Tuning an antibody Fv against CutA

The target is CutA, a bacterial divalent-cation tolerance protein.

Target sequence: MSKNNQYGIVMTTTDSQDEAARLAQGLVEQKLAACVQILNITSYYAWEGKIENSPEYLMLIKTNQGCYDDVEQFLTQHHSYDVPEIVQAPIQRGLPAYLQWIDENTR

The site centres on a helix bearing D70, Q73, F74, Q77 and H78, and on the loop that follows it, from H79 to V83. Around these lie the helix residues E19, R22 and Q30 and the strand residues Y45, W47 and E56.

Starting antibody Fv: VH: QVQLQQSGAELSKPGASVKMSCKASGYKDRLPMIHWIKQRPGQGLEWIGYIILEIGKTEYNQNFKDKATLTADKSSSTAYMELSSLTSEDSAVYYCARRLYALAYWGQGTTLTVSS VL: DIQLTQSPSSLAVSAGDNVTMSCKSSQSLQYKFSDENLLAWYQQKPGQSPKLLIYWGSTRYSGVPDRFTGSGSGTDFTLTISRVQVEDLAIYYCHQYSKGHTFGGGTKLEIK

The two are predicted to dock like this:
Amino acid sequence: MSKNNQYGIVMTTTDSQDEAARLAQGLVEQKLAACVQILNITSYYAWEGKIENSPEYLMLIKTNQGCYDDVEQFLTQHHSYDVPEIVQAPIQRGLPAYLQWIDENTR
Amino acid sequence: QVQLQQSGAELSKPGASVKMSCKASGYKDRLPMIHWIKQRPGQGLEWIGYIILEIGKTEYNQNFKDKATLTADKSSSTAYMELSSLTSEDSAVYYCARRLYALAYWGQGTTLTVSS
Amino acid sequence: DIQLTQSPSSLAVSAGDNVTMSCKSSQSLQYKFSDENLLAWYQQKPGQSPKLLIYWGSTRYSGVPDRFTGSGSGTDFTLTISRVQVEDLAIYYCHQYSKGHTFGGGTKLEIK
């Protein structure tokens, strides 16, 4: 009964597959996320007056919304970027058994 | 390869101000922070503060809040530190540094001598 | 305000010796969600900038020889150098980054 029944996907990126794996393992081990999915992406952005692109890894971190502050703190502490991209999208609806699984695997 | 190139040695008089620079290059982080550290001769290290180059946001050690001013020129990837109202206590080597988990990259240092 | 106390302030050993030095924190440096500690060790050779040796209390930075070992937890930390070499002559600093940034006073290592 202690969970607030609100869920989210926290998103962050890194340019290192090894870092993505370490962050994902740490988040799951600490029960800050039930699941972390890692996707290959290409990021486009403005840099020194040009539009640059680079390959990165996008992490989709499935968690209880009450964990957001703790996930943000974990990422900022362990990320190689000084100011990593960290944003959350709320999970407005989900399969009830899946959402219950998130509750059981997060703090 | 991350590199931090600092400006050359400074000789100043008490009461003056000095501005030194740290040019960052190499490994890409879209919002890099530059940390500044003071080391007096024969003494340890003191953290002064940081600046985020792209947006100019700063944080300061309380002890340096009235002494140091951090600014940046994002077009040249250069951080600046201005020290005001110089005294002999400001004679030191000043480093800029970048974080990779801890302070992994250091500039070569800028020596400031304040003499009357 | 977190204070770091390093001891001894200096020591002299022969090449090949093993040495240890201490860094004690006034507050726990253990990170809230892991067994990692927010403490680093640096080596500064004469006339050079500091170089990172250890971060998170015990993780060796890339390229650092395995004869450098960080250990300890919470408030008590140790840097151990096995089979000290002549090039290890330096001052060693600990650094906390749990709340703000604080450096210890340093331990000077001399080789006889």

Numbering runs sequentially along each chain. Antibody residues are marked heavy-chain or light-chain, and unmarked residues belong to CutA. All structures and binding effects described here are computed, not measured. Each trial makes one swap in the template, meaning the best design so far.

Trial 1. The swap is heavy-chain Y27T, in CDR-H1, where the tyrosine has no lasting contact with CutA. Predicted binding strength seems level with the template, which is kept. Threonine finds no steady partner either, so the ring probably contributes little in this design.

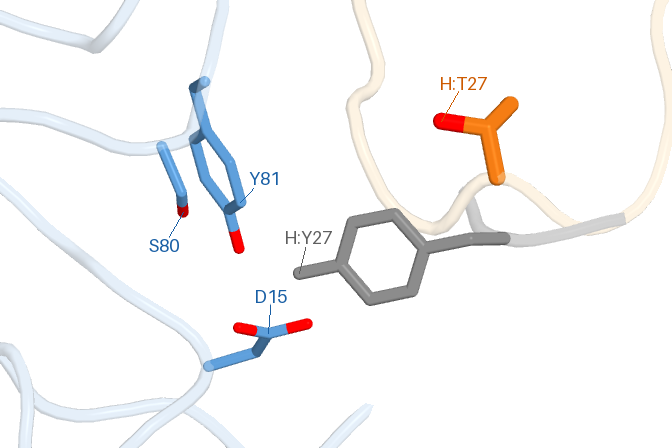
Heavy-chain Y27T, with the old side chain in gray, the new one in orange, and CutA D15, S80 and Y81 in blue. Throughout, dashed lines are the polar contacts of just the one model drawn; the discussion ignores those that don't recur across predictions.

Trial 2. Heavy-chain R30Q replaces a CDR-H1 arginine that rests against Y45 and forms a salt bridge with E56. If this swap is introduced, binding is expected to weaken, so the arginine stays. The variant cannot be placed reliably on CutA. Glutamine is neutral, however, and loss of the charge pairing with E56 is a plausible cause.

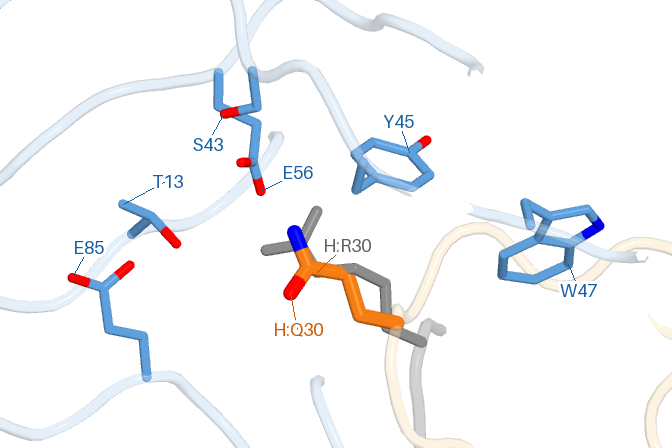
Heavy-chain R30Q beside CutA Y45, W47 and E56.

Trial 3. Light-chain F33L alters a CDR-L1 phenylalanine that lies against Q30, L32, D70 and R107, with its backbone hydrogen-bonded to Q30. With leucine, the modelled antibody may well bind just as before, and the template is unchanged. Leucine touches L32, D70 and F74, which suggests that an aliphatic side chain can stand in for the ring.

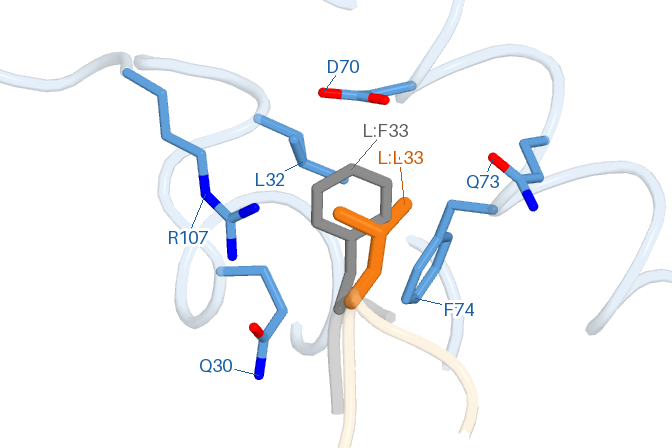
Light-chain F33L among CutA Q30, L32, D70, F74 and R107.

Trial 4. Heavy-chain Y101N changes a CDR-H3 tyrosine that hydrogen-bonds to E19 and R22 while lying along H78, H79 and S80. When asparagine is introduced, the predicted complex is far weaker, and the swap is dropped. No dependable structure emerges. Asparagine is probably too short to cover H78 to S80 and also reach the charged pair.

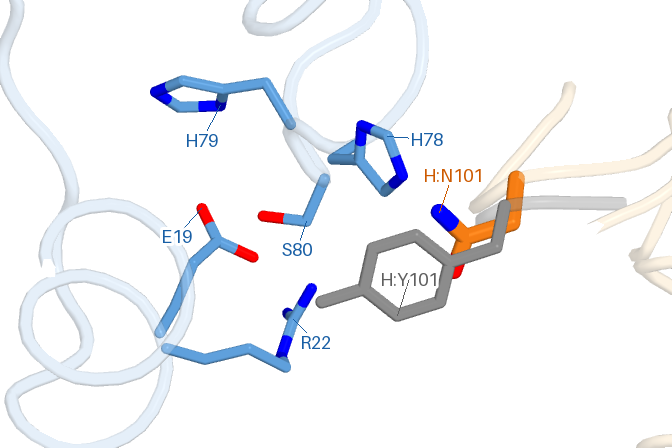
Heavy-chain Y101N with CutA E19, R22, H78, H79 and S80.

Trial 5. Heavy-chain Y101R puts a long, positive side chain in place of the same tyrosine, which spans from S80 to E19 and R22. Computed binding strength seems far lower than for the template, so tyrosine remains. The variant's contacts are uncertain, but length alone apparently cannot replace a flat ring tipped with a neutral hydroxyl.

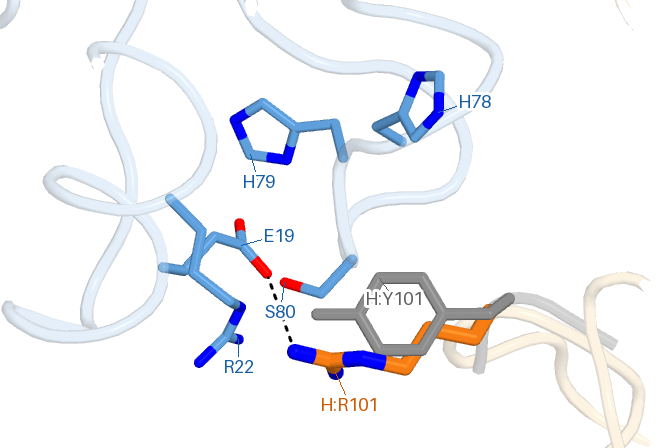
Heavy-chain Y101R near CutA E19, R22 and H78 to S80.

Trial 6. Light-chain F33V returns to the phenylalanine that touches Q30, L32, D70 and R107. If valine is introduced, binding is predicted to improve, and this variant becomes the template. Valine sits against D70 and F74, and its backbone hydrogen-bonds to R107. Nearby, light-chain S34 gains packing against F74, and light-chain E36 against H78. Leucine also reached F74 without benefit, so the gain may come from the shorter, beta-branched valine letting the loop settle differently.

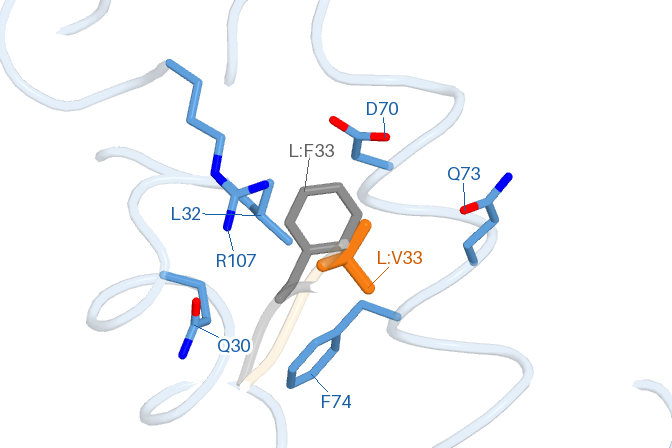
Light-chain F33V among CutA Q30, L32, D70, F74 and R107.

Trial 7. Light-chain S34K replaces the CDR-L1 serine that now touches F74. With lysine, the antibody is expected to bind much as before, and the swap is not carried forward. Lysine leans on Q30 instead, while heavy-chain K28 picks up contact with D15. These gains may simply balance the lost contact with F74.

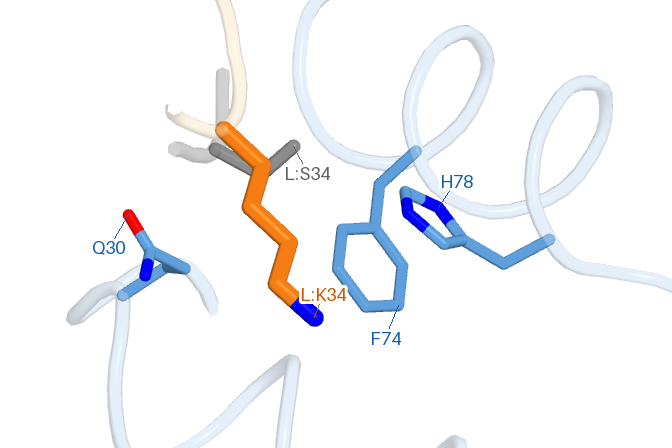
Light-chain S34K beside CutA Q30, F74 and H78.

Trial 8. Light-chain S34N gives that same serine beside F74 a neutral amide side chain. When it is introduced, the computed complex is about as tight, and the template stands. Asparagine also shifts to Q30. Light-chain E36 gains a hydrogen bond to Q77, and heavy-chain Y101 loses touch with H79. The position seems to tolerate polar residues of differing size and charge.

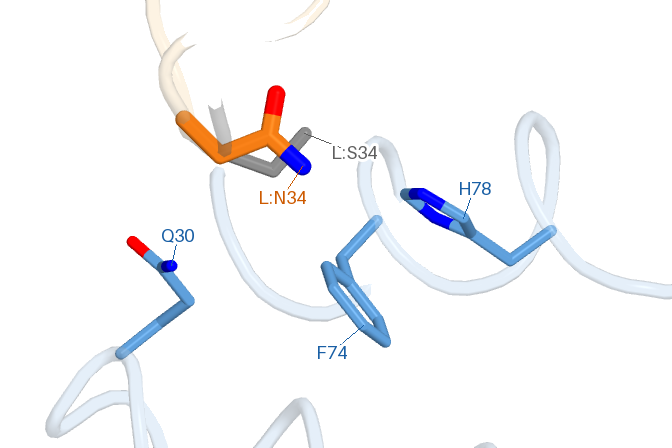
Light-chain S34N beside CutA Q30, F74 and H78.

Trial 9. Light-chain W56R changes a CDR-L2 tryptophan that rests on H78. Predicted binding strength seems level with the template, so tryptophan is retained. Arginine still lies against H78 and adds a hydrogen bond to the Q77 backbone. Losses elsewhere may cancel this: heavy-chain Y101 gives up its bond to R22 and its contact with H79, and light-chain S34 leaves F74.

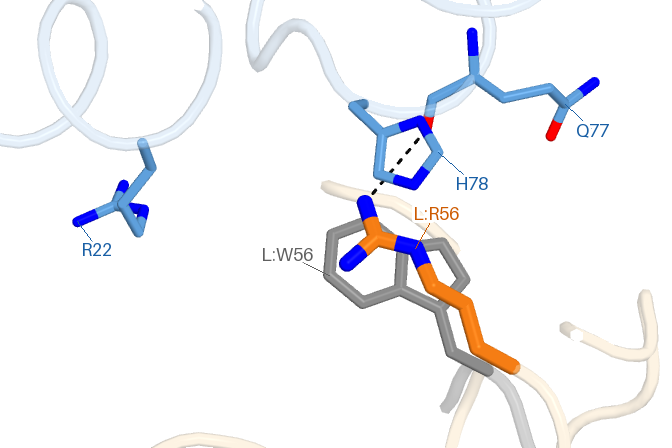
Light-chain W56R with CutA R22, Q77 and H78.

Trial 10. Heavy-chain M33N replaces a CDR-H1 methionine that presses against D82 and hydrogen-bonds to it through its own backbone. If asparagine is introduced, modelled binding weakens sharply, and the swap is discarded. The variant has no trustworthy bound arrangement. One possibility is that a short polar side chain cannot supply the packing that holds this backbone against D82.

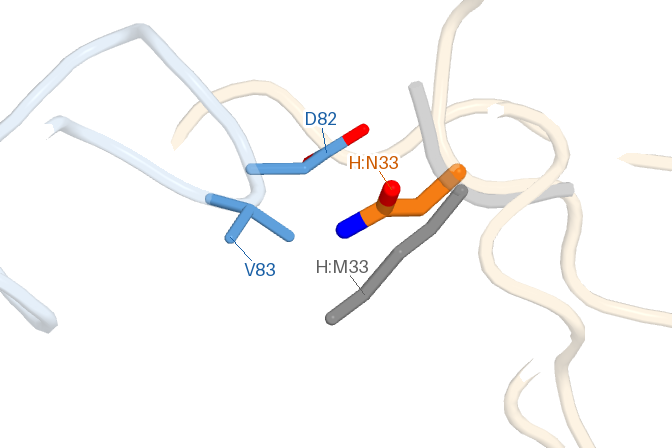
Heavy-chain M33N, overlaid on the template's pose, with CutA D82 and V83.

Trial 11. Heavy-chain R30W puts a large aromatic group where arginine contacts Y45 and pairs with E56. With tryptophan, the modelled antibody may well bind less avidly, so the template is kept. The ring lies against Y45 and Y81, but the salt bridge is gone. Heavy-chain Y27 also loses a contact it has with W47 in this template, and heavy-chain Y101 loses E19 and H79. Taken with the glutamine result, this suggests that the positive charge matters and that extra packing does not replace it.

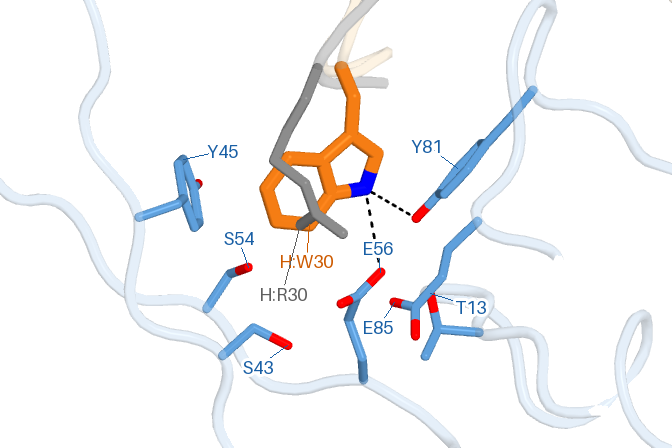
Heavy-chain R30W among CutA Y45, E56 and Y81.

Trial 12. Heavy-chain Y101R is now made in the template carrying light-chain V33, where the tyrosine still bonds to E19 and R22 and covers H78 to S80. When arginine is introduced, the predicted complex is weaker, and tyrosine stays. Arginine forms a salt bridge with E19 and a hydrogen bond to the H78 backbone, but brings its charge close to R22. Heavy-chain R99 loses its bonds to the T76 and H79 backbone, and light-chain V33 its bond to R107. Repulsion and lost ring packing probably outweigh the new salt bridge.

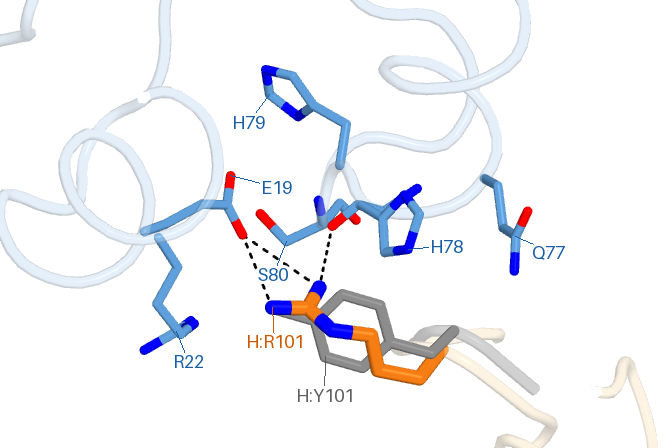
Heavy-chain Y101R with CutA E19, R22 and Q77 to S80.

Trial 13. Light-chain Y31F removes the hydroxyl from a CDR-L1 tyrosine that hydrogen-bonds to the backbone of Q73 and F74 and touches Q73, Q77 and H78. Computed binding strength seems higher, and the variant becomes the template. Phenylalanine nestles against Q73, F74, Q77 and H78, while heavy-chain E54 gains contact with W47 and light-chain S34 with Q30. Backbone groups in a helix usually have hydrogen-bond partners already, so the hydroxyl may not have repaid the cost of leaving water.

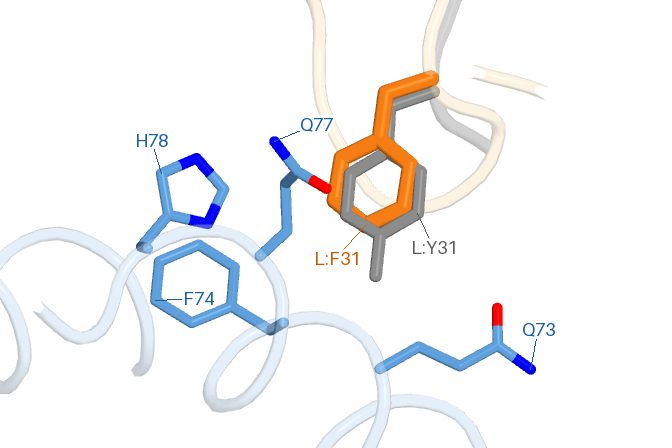
Light-chain Y31F against CutA Q73, F74, Q77 and H78.

Trial 14. Heavy-chain R99S shortens a CDR-H3 arginine that forms a salt bridge with D82 and hydrogen-bonds to the backbone of T76, Q77, H79 and Y81. If serine is introduced, binding is expected to weaken, so the swap is left behind. Serine only grazes S80 and D82. The end of a helix exposes backbone carbonyls that suit a long, positive hydrogen-bond donor, and serine probably lacks both the reach and the charge.

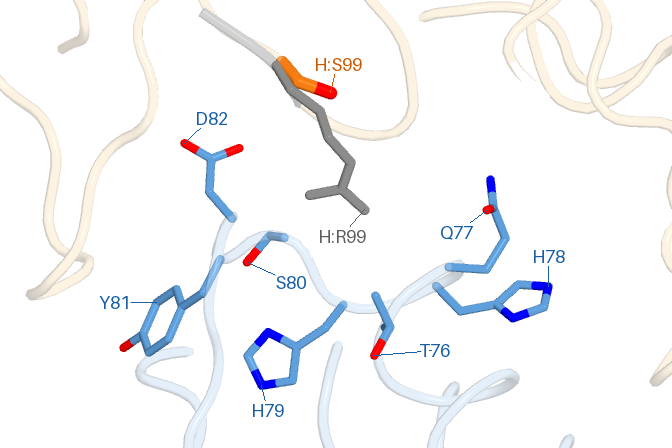
Heavy-chain R99S with the CutA segment from T76 to D82.

Trial 15. Light-chain L38N replaces a CDR-L1 leucine that touches Q77. With asparagine, the modelled antibody may well bind more avidly, and this variant is the new template. Asparagine hydrogen-bonds to Q77, as light-chain E36 now does too. Light-chain V33 gains contact with L32, although heavy-chain Y101 loses H79. An amide of about leucine's size is likely a better partner for the polar end of glutamine.

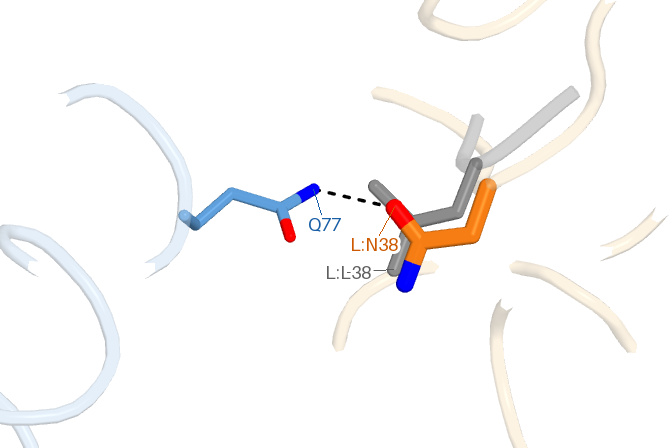
Light-chain L38N beside CutA Q77.

Trial 16. Heavy-chain M33K revisits the methionine that lies against D82 and bonds to it through the backbone. When lysine is introduced, the predicted complex is about as tight, and methionine is kept. Lysine preserves both interactions, with no salt bridge appearing. Set beside the asparagine result, this suggests that a long, flexible hydrocarbon stretch is what the position needs.

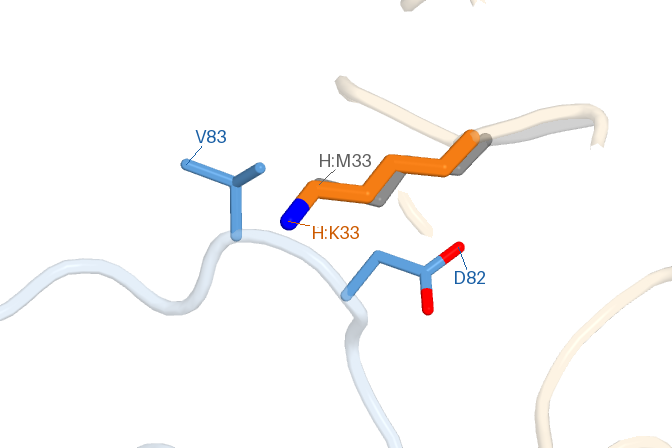
Heavy-chain M33K with CutA D82 and V83.

The best design overall carries light-chain Y31F, F33V and L38N, with the heavy chain unchanged. It is predicted to bind far better than the starting antibody, and its modelled interface is moderately confident.

Final design: VH: QVQLQQSGAELSKPGASVKMSCKASGYKDRLPMIHWIKQRPGQGLEWIGYIILEIGKTEYNQNFKDKATLTADKSSSTAYMELSSLTSEDSAVYYCARRLYALAYWGQGTTLTVSS VL: DIQLTQSPSSLAVSAGDNVTMSCKSSQSLQFKVSDENNLAWYQQKPGQSPKLLIYWGSTRYSGVPDRFTGSGSGTDFTLTISRVQVEDLAIYYCHQYSKGHTFGGGTKLEIK

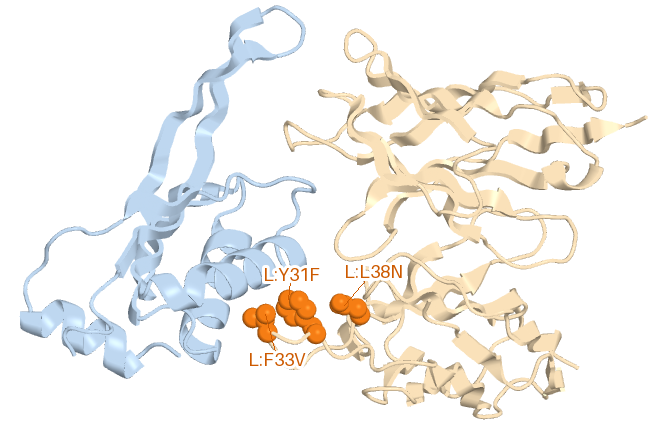
The final complex, with CutA in pale blue, the antibody in pale orange, and the side chains that differ from the start as orange spheres.

On the heavy chain, the predictions favor keeping the residues that anchor the interface. Heavy-chain R99 needs length and positive charge to meet D82 and the backbone at the helix end, and heavy-chain R30 needs its charge for E56. Heavy-chain Y101 supplies a ring for H78 and S80 and a hydroxyl for R22. Heavy-chain position 33 suits a long side chain, methionine or lysine, against D82. Heavy-chain R98 also pairs with D82, though no swap tests it.

On the light chain, the predictions favor a close fit to the helix from D70 to H78: phenylalanine at light-chain 31, a compact valine at light-chain 33, and an amide facing Q77 at light-chain 38. Light-chain positions 34 and 56 tolerate the swaps tried without benefit. The changes to avoid, by these predictions, are removing the charge of heavy-chain R30 or R99, placing a short polar residue at heavy-chain 33, and trading heavy-chain Y101 for a small amide or for a positive charge next to R22.